# Swapping residues in a nanobody against a Bacteriovorax lipoprotein

The target is a putative lipoprotein from an unclassified Bacteriovorax, possibly just one domain of it.

Target sequence: MKRILKTALLALLFTQTQAATMIVTGACSKKPLFKQSVKIAAMSAGDFSVKVFDQYKIPYDGSTNHMSSIFNSATGLDAMEVLSDTEMRSHGWCFSINGVLADVYPHEVQIKDSDVVHWFYGYAYYNAGEWTGMCAPTFEIAPDQFCE

Starting nanobody (both chains are numbered sequentially): QVQLVESGGGLVQAGGSLRLSCAASGRTFSIEVIGWFRQAPGKEREIVGAISWRGERTYYADSVRGRVTISRDYAQNTVYLQMNSLKPEDTAVYYCAAEPDTRFINLFDPDGYDYWGQGTQVTVSS

Backbone model:
């Protein structure tokens, strides 16, 4: 019994390295709205995102180049927290690959099986002519504007 | 490409009202926000208010809040700035501007708006 369990565990570890993973994290919680693994040929992160969102019928507005809305998230002025006459947080969808924030368009980066693409709602902070922070996770604030 | 054309400026007495129009044409599907800006002589261009292109969310600067309303005619691709209780300090050139869909929409910074109208003069006499 103990030898069979060790063998089965090792076989499971070796068979799970061959799929790309999509994670989507919204404005209100670090718990993902969506997490699935899909076996792919090499493709862009943008192509992978559209493929997965279409396959799982996830509502989105966007393309292989840009995501304006995932899971019916706010767009335009509705994605802005106005804090004062000079101060705001602008929220939008950011993505990372294997935990590294991407600073290129999704169609400009290639992924393969074993990669993790993580879309997360994030923000940039603006005050009086200065932008600071980019893609800070919105769920760390969980603002009432998005989370009621 | 988006083209914006303002109209409706002019001379008005203090306490009066004026309605500005911003007609959008071209690839208007790419617009996310229409902002109204003004620039008084010797001052920086400043936001007056904004409206989401696809929603009804609005923003108004504190200096004009309660005196202005921004609305949209979806059939005409036109945004309106209704200004009431006008004051001499409202004298400025008024611009409409459009911001496309980007990861982080900007409200306040004019540099975030890709398309601008030519401007319309509003002069409020005492």
């Amino acid at each position: 019994m103990k030898r069979i369990l060790k063998t089965a565990l090792l076989a499971l570890l070796f068979t799970q390295t061959q799929a790309a993973t999509m994670i989507v994290t919204g404005a209100c919680s670090k718990k993902p709205l969506f997490k699935q693994s899909v076996k792919i040929a090499a493709m862009s992160a943008g192509d992978f995102s559209v493929k997965v969102f279409d396959q799982y019928k996830i509502p989105y507005d966007g393309s292989t180049n840009h995501m304006s809305s995932i899971f019916n998230s706010a767009t335009g002025l509705d994605a802005m927290e106005v804090l004062s006459d000079t101060e705001m947080r602008s929220h939008g969808w950011c993505f990372s690959i294997n935990g590294v924030l991407a600073d290129v368009y999704p169609h400009e980066v290639q992924i393969k099986d074993s990669d993790v693409v993580h879309w997360f709602y994030g923000y940039a902070y603006y005050n009086a002519g200065e932008w600071t922070g980019m893609c800070a996770p919105t769920f760390e604030i969980a603002p009432d504007q998005f989370c009621e | 490409q988006v083209q914006l054309v303002e109209s409706g400026g002019g001379l008005v007495q203090a306490g009066g009202s004026l309605r500005l129009s911003c007609a959008a044409s071209g690839r208007t599907f790419s617009i996310e926000v229409i902002g109204w800006f003004r620039q008084a002589p010797g001052k920086e261009r400043e936001i007056v208010g904004a409206i989401s292109w696809r929603g009804e969310r609005t923003y108004y600067a504190d200096s004009v809040r309660g005196r202005v309303t921004i609305s949209r005619d979806y059939a005409q691709n036109t945004v309106y700035l209704q200004m009431n209780s006008l004051k001499p300090e409202d004298t400025a050139v008024y611009y409409c501007a459009a911001e496309p869909d980007t990861r982080f929409i900007n409200l306040f910074d004019p540099d975030g708006y890709d398309y601008w109208g030519q401007g319309t003069q509003v002069t409020v006499s005492s």

All structures here, and every gain, loss or unchanged result, are computed estimates rather than measurements.

## 1. Arg103Ser, Phe104Ile and Phe108Ile

The binder is altered by three CDR3 swaps. Arg103 rests against target Trp93 and Cys135, Phe104 nestles among target strand residues including Gly92 and Tyr123, and Phe108 covers target Asp85 through Met88. The predicted grip is greatly loosened, so the starting design remains the parent.

No reliable bound arrangement emerges. Losing both aromatic rings may matter, but the swaps can't be separated here.

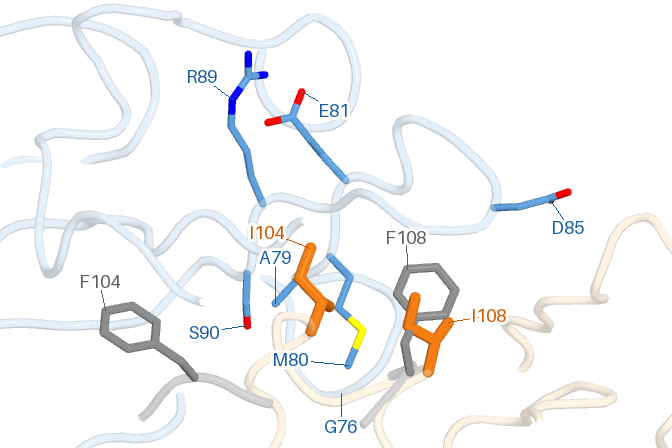
Phe104Ile and Phe108Ile are laid onto the parent's pose near target Met80, Asp85 and Ser90, with old side chains gray, new ones orange and target residues blue. The close-ups each come from a single predicted structure, whose polar contacts are dashed; only those that persist from model to model count as bonds in the text.

## 2. Arg103Glu

This swap reverses the charge of the CDR3 residue beside target Trp93 and Cys135. From the prediction, it seems that the variant binds far less strongly than the parent, which stays.

The model cannot place it with confidence. A carboxylate is probably a poor match for these largely nonpolar neighbors.

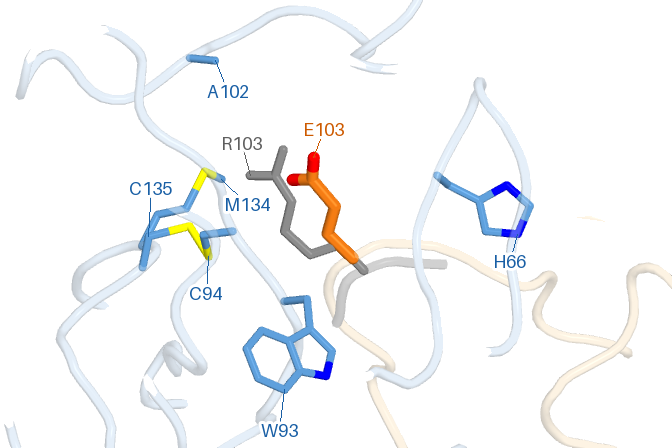
Arg103Glu is shown near target His66, Trp93 and Cys135.

## 3. Asp109Glu

Asp109, in CDR3, leans on target Tyr126. Lengthening it to glutamate leaves the predicted hold about as it was, and the swap is not kept.

Glu109 adds a hydrogen bond to that tyrosine, and binder Tyr59 and Asp62 gain bonds to target Asp85, while binder Asn106 loses target Met88. Such polar contacts may do little more than replace bonds to water.

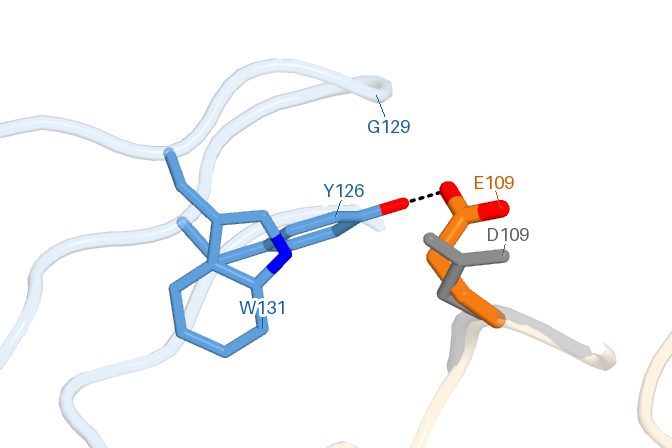
Asp109Glu is shown with target Tyr126 and Trp131.

## 4. Arg103Met

The binder is altered by Arg103Met, putting an uncharged chain where arginine meets target Trp93 and Cys135. Its modelled grip is loosened, and the parent stands.

Methionine only grazes that patch, and binder Asp101 loses some contact with target His66. Length and hydrophobicity alone apparently don't suffice.

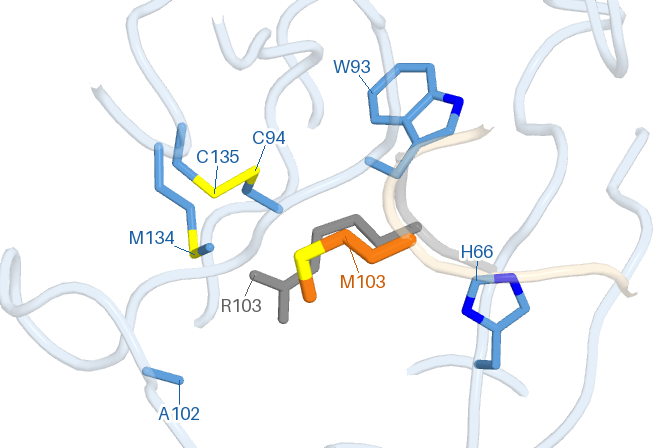
Arg103Met is shown beside target His66, Trp93 and Cys135.

## 5. Arg103Pro, Ile105Val and Leu107Ile

In CDR3, Arg103 lies against target Trp93, Ile105 touches target Met80 and bonds through its backbone to target Ser90, and Leu107 spans target Met80 and Met88. This variant is expected to bind less strongly than the parent and is dropped.

Pro103 hardly reaches the target. Val105 keeps the backbone bond but trades Met80 for target Gly76, and Ile107 trades Met88 for target Leu77. The loop probably fits less snugly, though no single swap can be blamed.

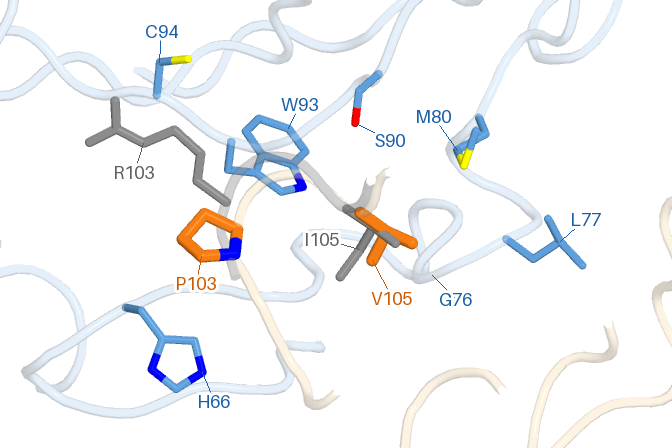
Arg103Pro and Ile105Val are shown with target Gly76, Met80, Ser90 and Trp93.

## 6. Phe104Tyr

Phe104 fills a hollow lined by target Ser90 through Gly92, Cys94, Gly122 through Ala124, and Cys135. Adding a hydroxyl leaves the predicted hold looser, so phenylalanine stays.

Tyr104 hydrogen-bonds to the Cys135 backbone but loses close contact with Gly92, Cys94 and Gly122. The hydroxyl likely keeps the ring from seating fully.

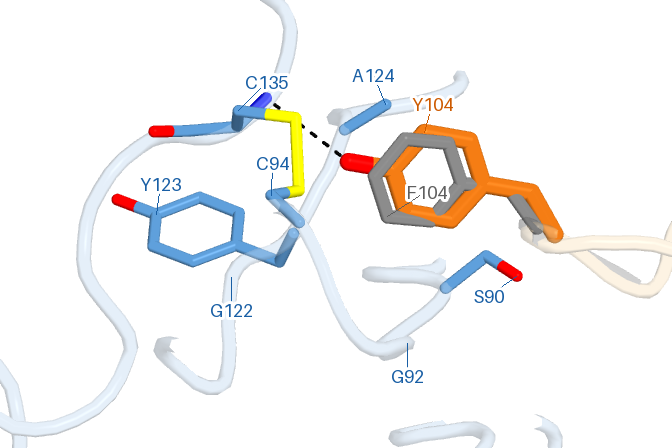
Phe104Tyr is shown among target Gly92, Cys94, Gly122, Tyr123 and Cys135.

## 7. Ile105Leu

The binder is altered by Ile105Leu, at the CDR3 residue that touches target Met80 and makes a backbone bond to target Ser90. Its predicted grip is tightened, and this becomes the parent.

Leu105 keeps both interactions and adds target Gly76. Binder Arg103, Phe104 and Asn106 also pick up target Gly92, Met134 and Tyr126, respectively. Moving the branch point away from the backbone may let the whole loop settle closer.

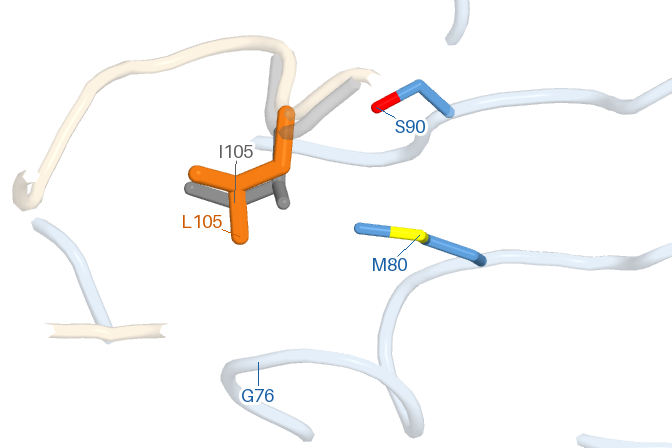
Ile105Leu is shown with target Gly76, Met80 and Ser90.

## 8. Asp101Glu

Asp101, in CDR3, hydrogen-bonds to target His66 and Ser68. It seems from the model that the glutamate variant binds about as strongly as the parent, which is retained.

Glu101 loses both bonds and merely brushes His66, suggesting that they contribute little overall.

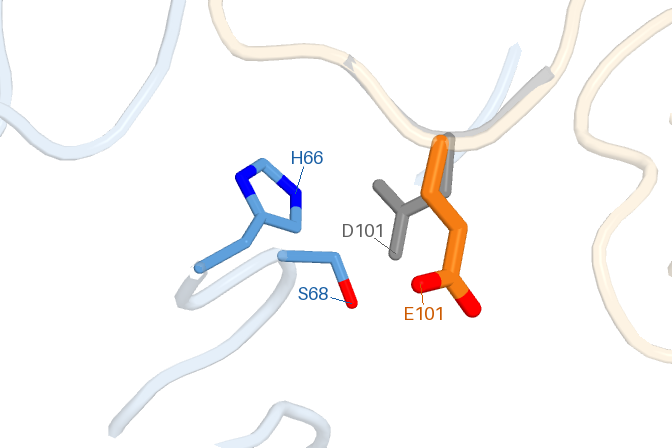
Asp101Glu is shown beside target His66 and Ser68.

## 9. Arg54Lys, Thr102Pro and Arg103Gln

Arg54, in CDR2, forms a salt bridge with target Asp61. In CDR3, Thr102 skims target His66, and Arg103 contacts target Gly92, Trp93 and Cys135. Swapping all three leaves the computed hold much looser, and none is kept.

Lys54 preserves the bridge, Pro102 still skims His66, and Gln103 bonds to the Trp93 backbone. Binder Glu32 loses a bond to target Gly76, but the contacts hardly explain so large a drop.

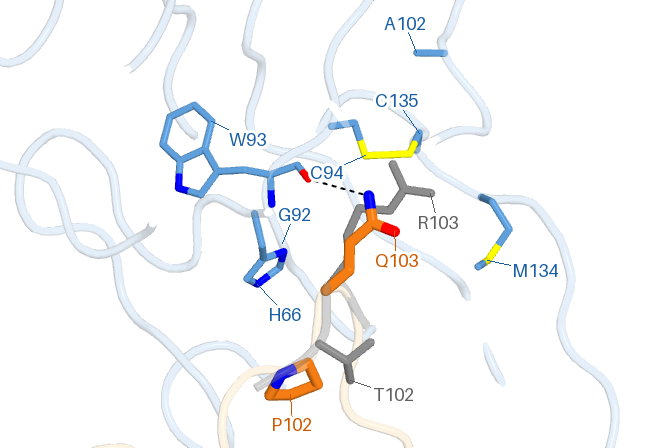
Arg103Gln and Thr102Pro are shown near target His66, Gly92 and Trp93.

## 10. Phe108Tyr

The binder is altered by Phe108Tyr, on the CDR3 ring covering target Asp85 through Met88 and Tyr126. Its predicted grip is greatly loosened, so the parent stays.

Tyr108 bonds to the backbone of target Ser84 but loses target Thr86 and Glu87. Further off, binder Asp101 loses its hydrogen bonds and binder Arg103 leaves target Cys135. The cost may come from a rearranged loop more than from the hydroxyl itself.

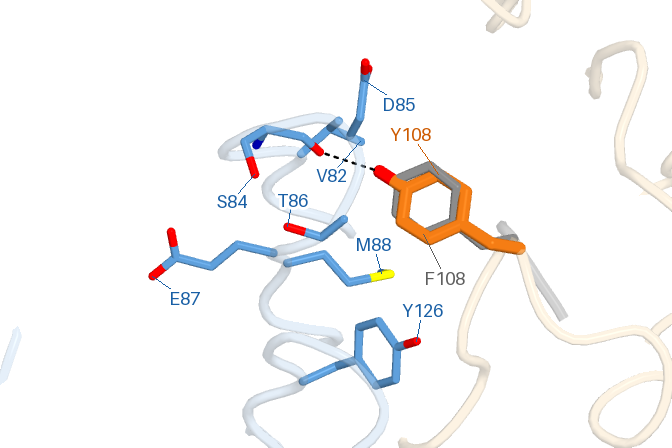
Phe108Tyr is shown with target Ser84, Thr86, Glu87 and Tyr126.

## 11. Phe104Lys

Here lysine replaces the ring in the hollow around target Gly92 and Tyr123. The variant is predicted to bind far less strongly than the parent and is discarded.

Lys104 retains only target Met134, and the binder shifts position. A flexible, charged chain presumably can't replace a flat ring in a mostly nonpolar site.

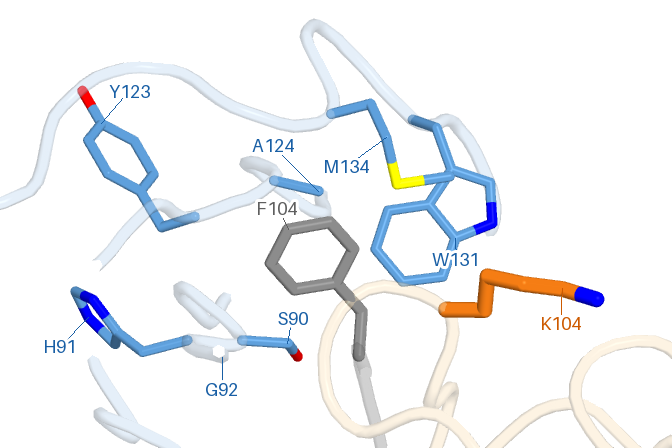
Phe104Lys is shown near target Gly92, Tyr123 and Met134.

## 12. Tyr59Ile, Arg103Met and Phe104Ile

Tyr59, in CDR2, rests on target Val82, while Arg103 and Phe104 cover the area around target Gly92 and Cys135. These swaps leave the predicted hold far looser, and the parent is unchanged.

No dependable complex is found. Met103 was already unfavorable alone, and isoleucine probably fills the hollow poorly. The effect of Ile59 is unknown.

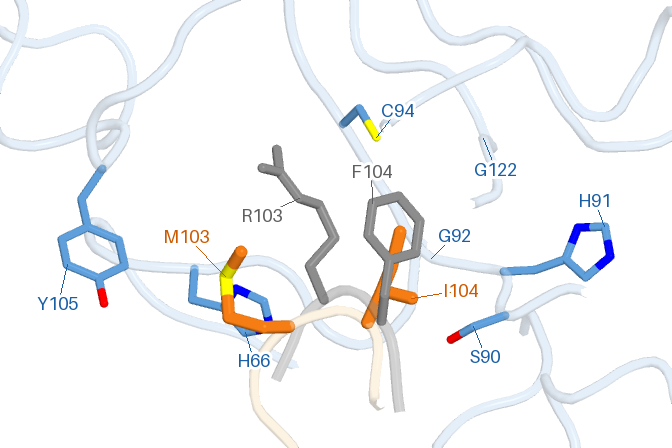
Phe104Ile and Arg103Met are shown near target Ser90, Gly92 and Cys94.

## 13. Arg57Ser, Asp101Glu and Arg103Gln

The binder is altered at three sites. Arg57, in CDR2, touches target Leu77 and forms a salt bridge with target Asp78, Asp101 bonds to target His66 and Ser68, and Arg103 lies against target Trp93. The modelled grip is tightened, and all three swaps pass into the new parent.

Ser57 hydrogen-bonds to Asp78, Glu101 makes only glancing contact, and Gln103 bonds to the Trp93 backbone. Short polar links may cost less than pinning down flexible arginines. Glu101 was neutral alone, but the credit can't be assigned to either other swap individually.

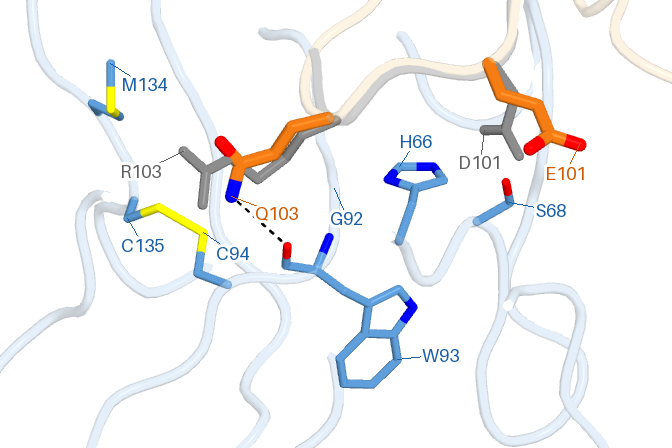
Arg103Gln and Asp101Glu are shown with target His66, Ser68 and Trp93.

## 14. Thr102Pro

Thr102 makes only passing contact with target His66. It seems that the proline variant binds far less strongly than the parent in the prediction, so threonine stays.

The contacts are essentially unchanged and offer no explanation. Proline restricts the backbone and removes its NH, which may strain CDR3 and could also account for variant 9.

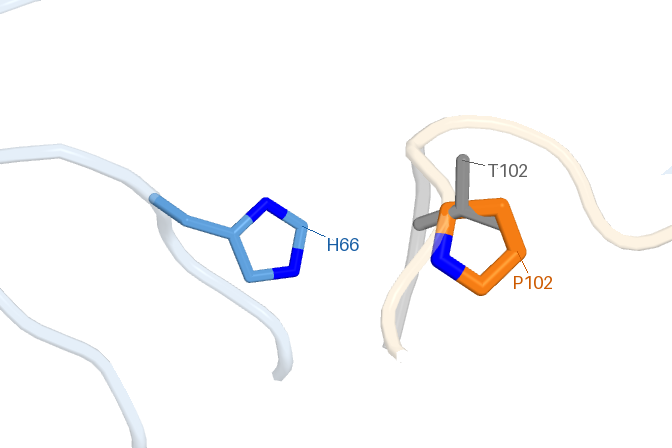
Thr102Pro is shown beside target His66.

## 15. Phe108Tyr

Phe108 still covers target Asp85 through Met88 and Tyr126, now in a parent carrying Ser57, Glu101 and Gln103. Tyrosine leaves the predicted hold about as it was and is not adopted.

Tyr108 keeps all those contacts and bonds to the backbone of target Ser84. Compared with variant 10, this suggests that tolerance for the hydroxyl depends on the rest of the binder.

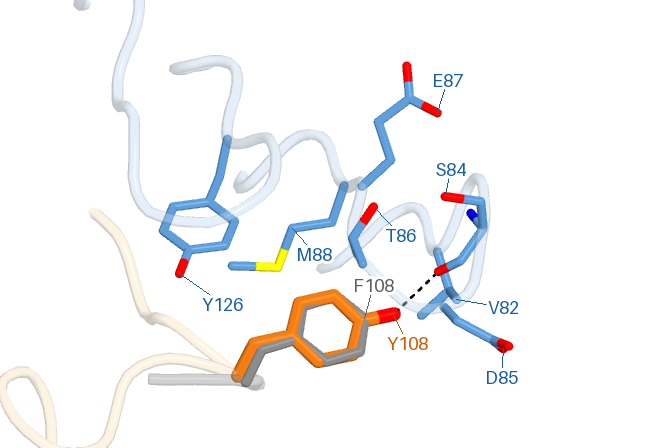
Phe108Tyr is shown with target Ser84 through Met88 and Tyr126.

## 16. Thr102Pro, Leu105Val and Asp114Asn

The binder is altered at three CDR3 positions: Thr102 skims target His66, Leu105 contacts target Gly76 and Met80, and Asp114 has no lasting partner on the target. The predicted grip is greatly loosened, and the parent stands.

Pro102 now meets Gly76, Val105 keeps only its backbone bond to target Ser90, and Asn114 stays clear. Binder Tyr59 and Phe108 also lose contacts. Proline alone caused a large drop, so it could explain this one.

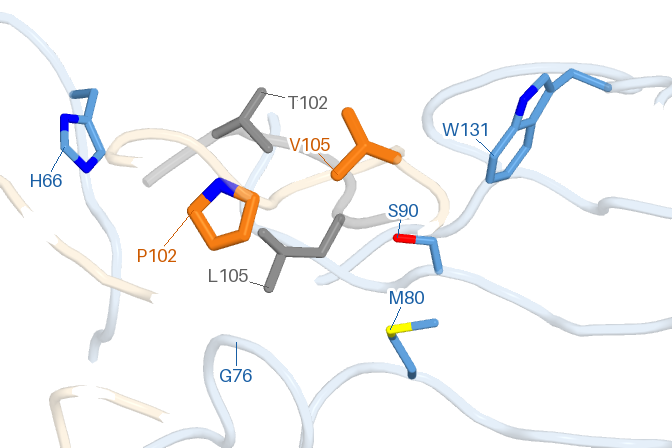
Leu105Val and Thr102Pro are shown near target Gly76, Met80 and Ser90.

## 17. Arg54Lys, Leu105Val and Asp109Glu

Arg54 pairs with target Asp61, Leu105 lies against target Gly76 and Met80, and Asp109 touches target Tyr126. With these conservative swaps, the variant is expected to bind less strongly than the parent, which is kept.

All those contacts survive, and Glu109 adds a bond to Tyr126, so the cause is unclear. Valine may fill its space less well, but it is never tested alone.

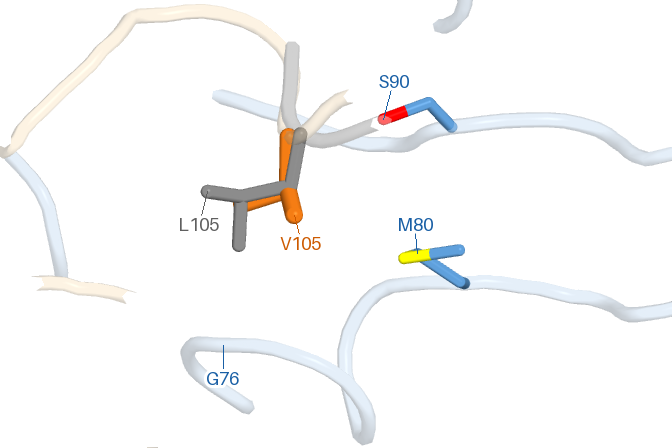
Leu105Val is shown with target Gly76, Met80 and Ser90.

## 18. Ser52Asn

Ser52, in CDR2, hydrogen-bonds to the backbone of target Leu77. Asparagine leaves the computed hold about as it was, so the parent stays.

Asn52 keeps the bond and adds contact with target Gly76 and Leu77, but binder Arg54 loses its bridge to target Asp61. These changes may cancel.

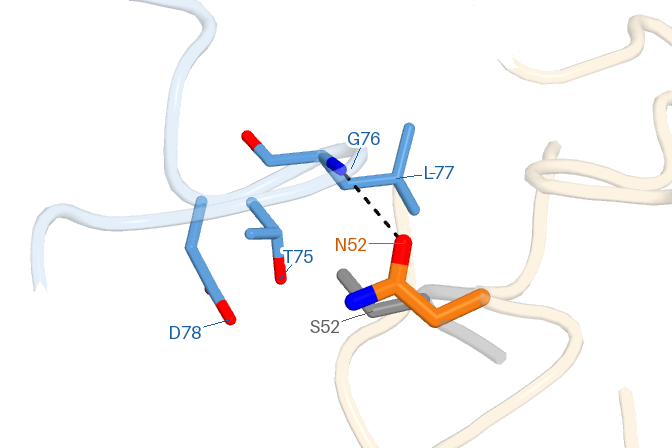
Ser52Asn is shown beside target Gly76, Leu77 and Asp78.

## What the predictions favor

The best design is variant 13, carrying Arg57Ser, Asp101Glu, Arg103Gln and Ile105Leu. It is predicted to bind far more strongly than the start, with a confidently modelled interface.

Final sequence: QVQLVESGGGLVQAGGSLRLSCAASGRTFSIEVIGWFRQAPGKEREIVGAISWRGESTYYADSVRGRVTISRDYAQNTVYLQMNSLKPEDTAVYYCAAEPETQFLNLFDPDGYDYWGQGTQVTVSS

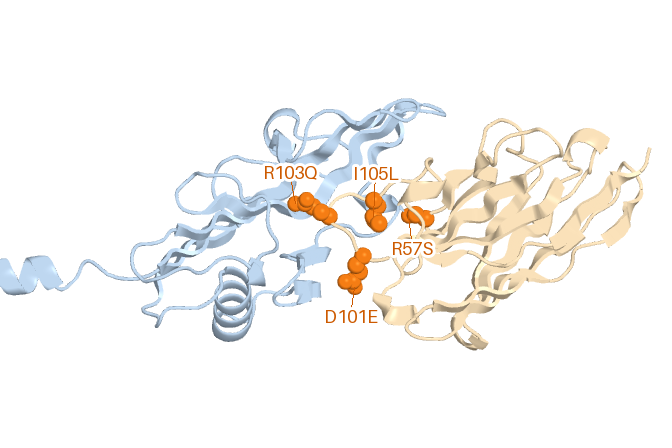
The final complex is shown with the target pale blue, the binder pale orange and the changed side chains as orange spheres.

The predictions favor a largely hydrophobic CDR3 face. The binder's Phe104 fills the hollow around target Gly92 and Tyr123, and Leu105 fits against target Gly76 and Met80. Binder Leu107 spans target Met80 and Met88, with an aromatic ring at 108 over target Asp85 through Met88. Phenylalanine is the safer choice there, since tyrosine is tolerated in only one background.

Around that core, the favored binder combines Gln103, bonded to the backbone of target Trp93, with Ser57, bonded to target Asp78. In CDR2 it also retains Ser52 at target Leu77, Arg54 at target Asp61 and Tyr59 on target Val82. Binder positions 52, 101 and 109 accept slightly larger polar residues without predicted gain.

The models argue against proline at binder position 102, glutamate or methionine at 103, and tyrosine or lysine at 104. Valine at 105 appears only in unfavorable combinations. An extra hydrogen bond is not enough by itself, particularly when it comes at the expense of a well-seated ring.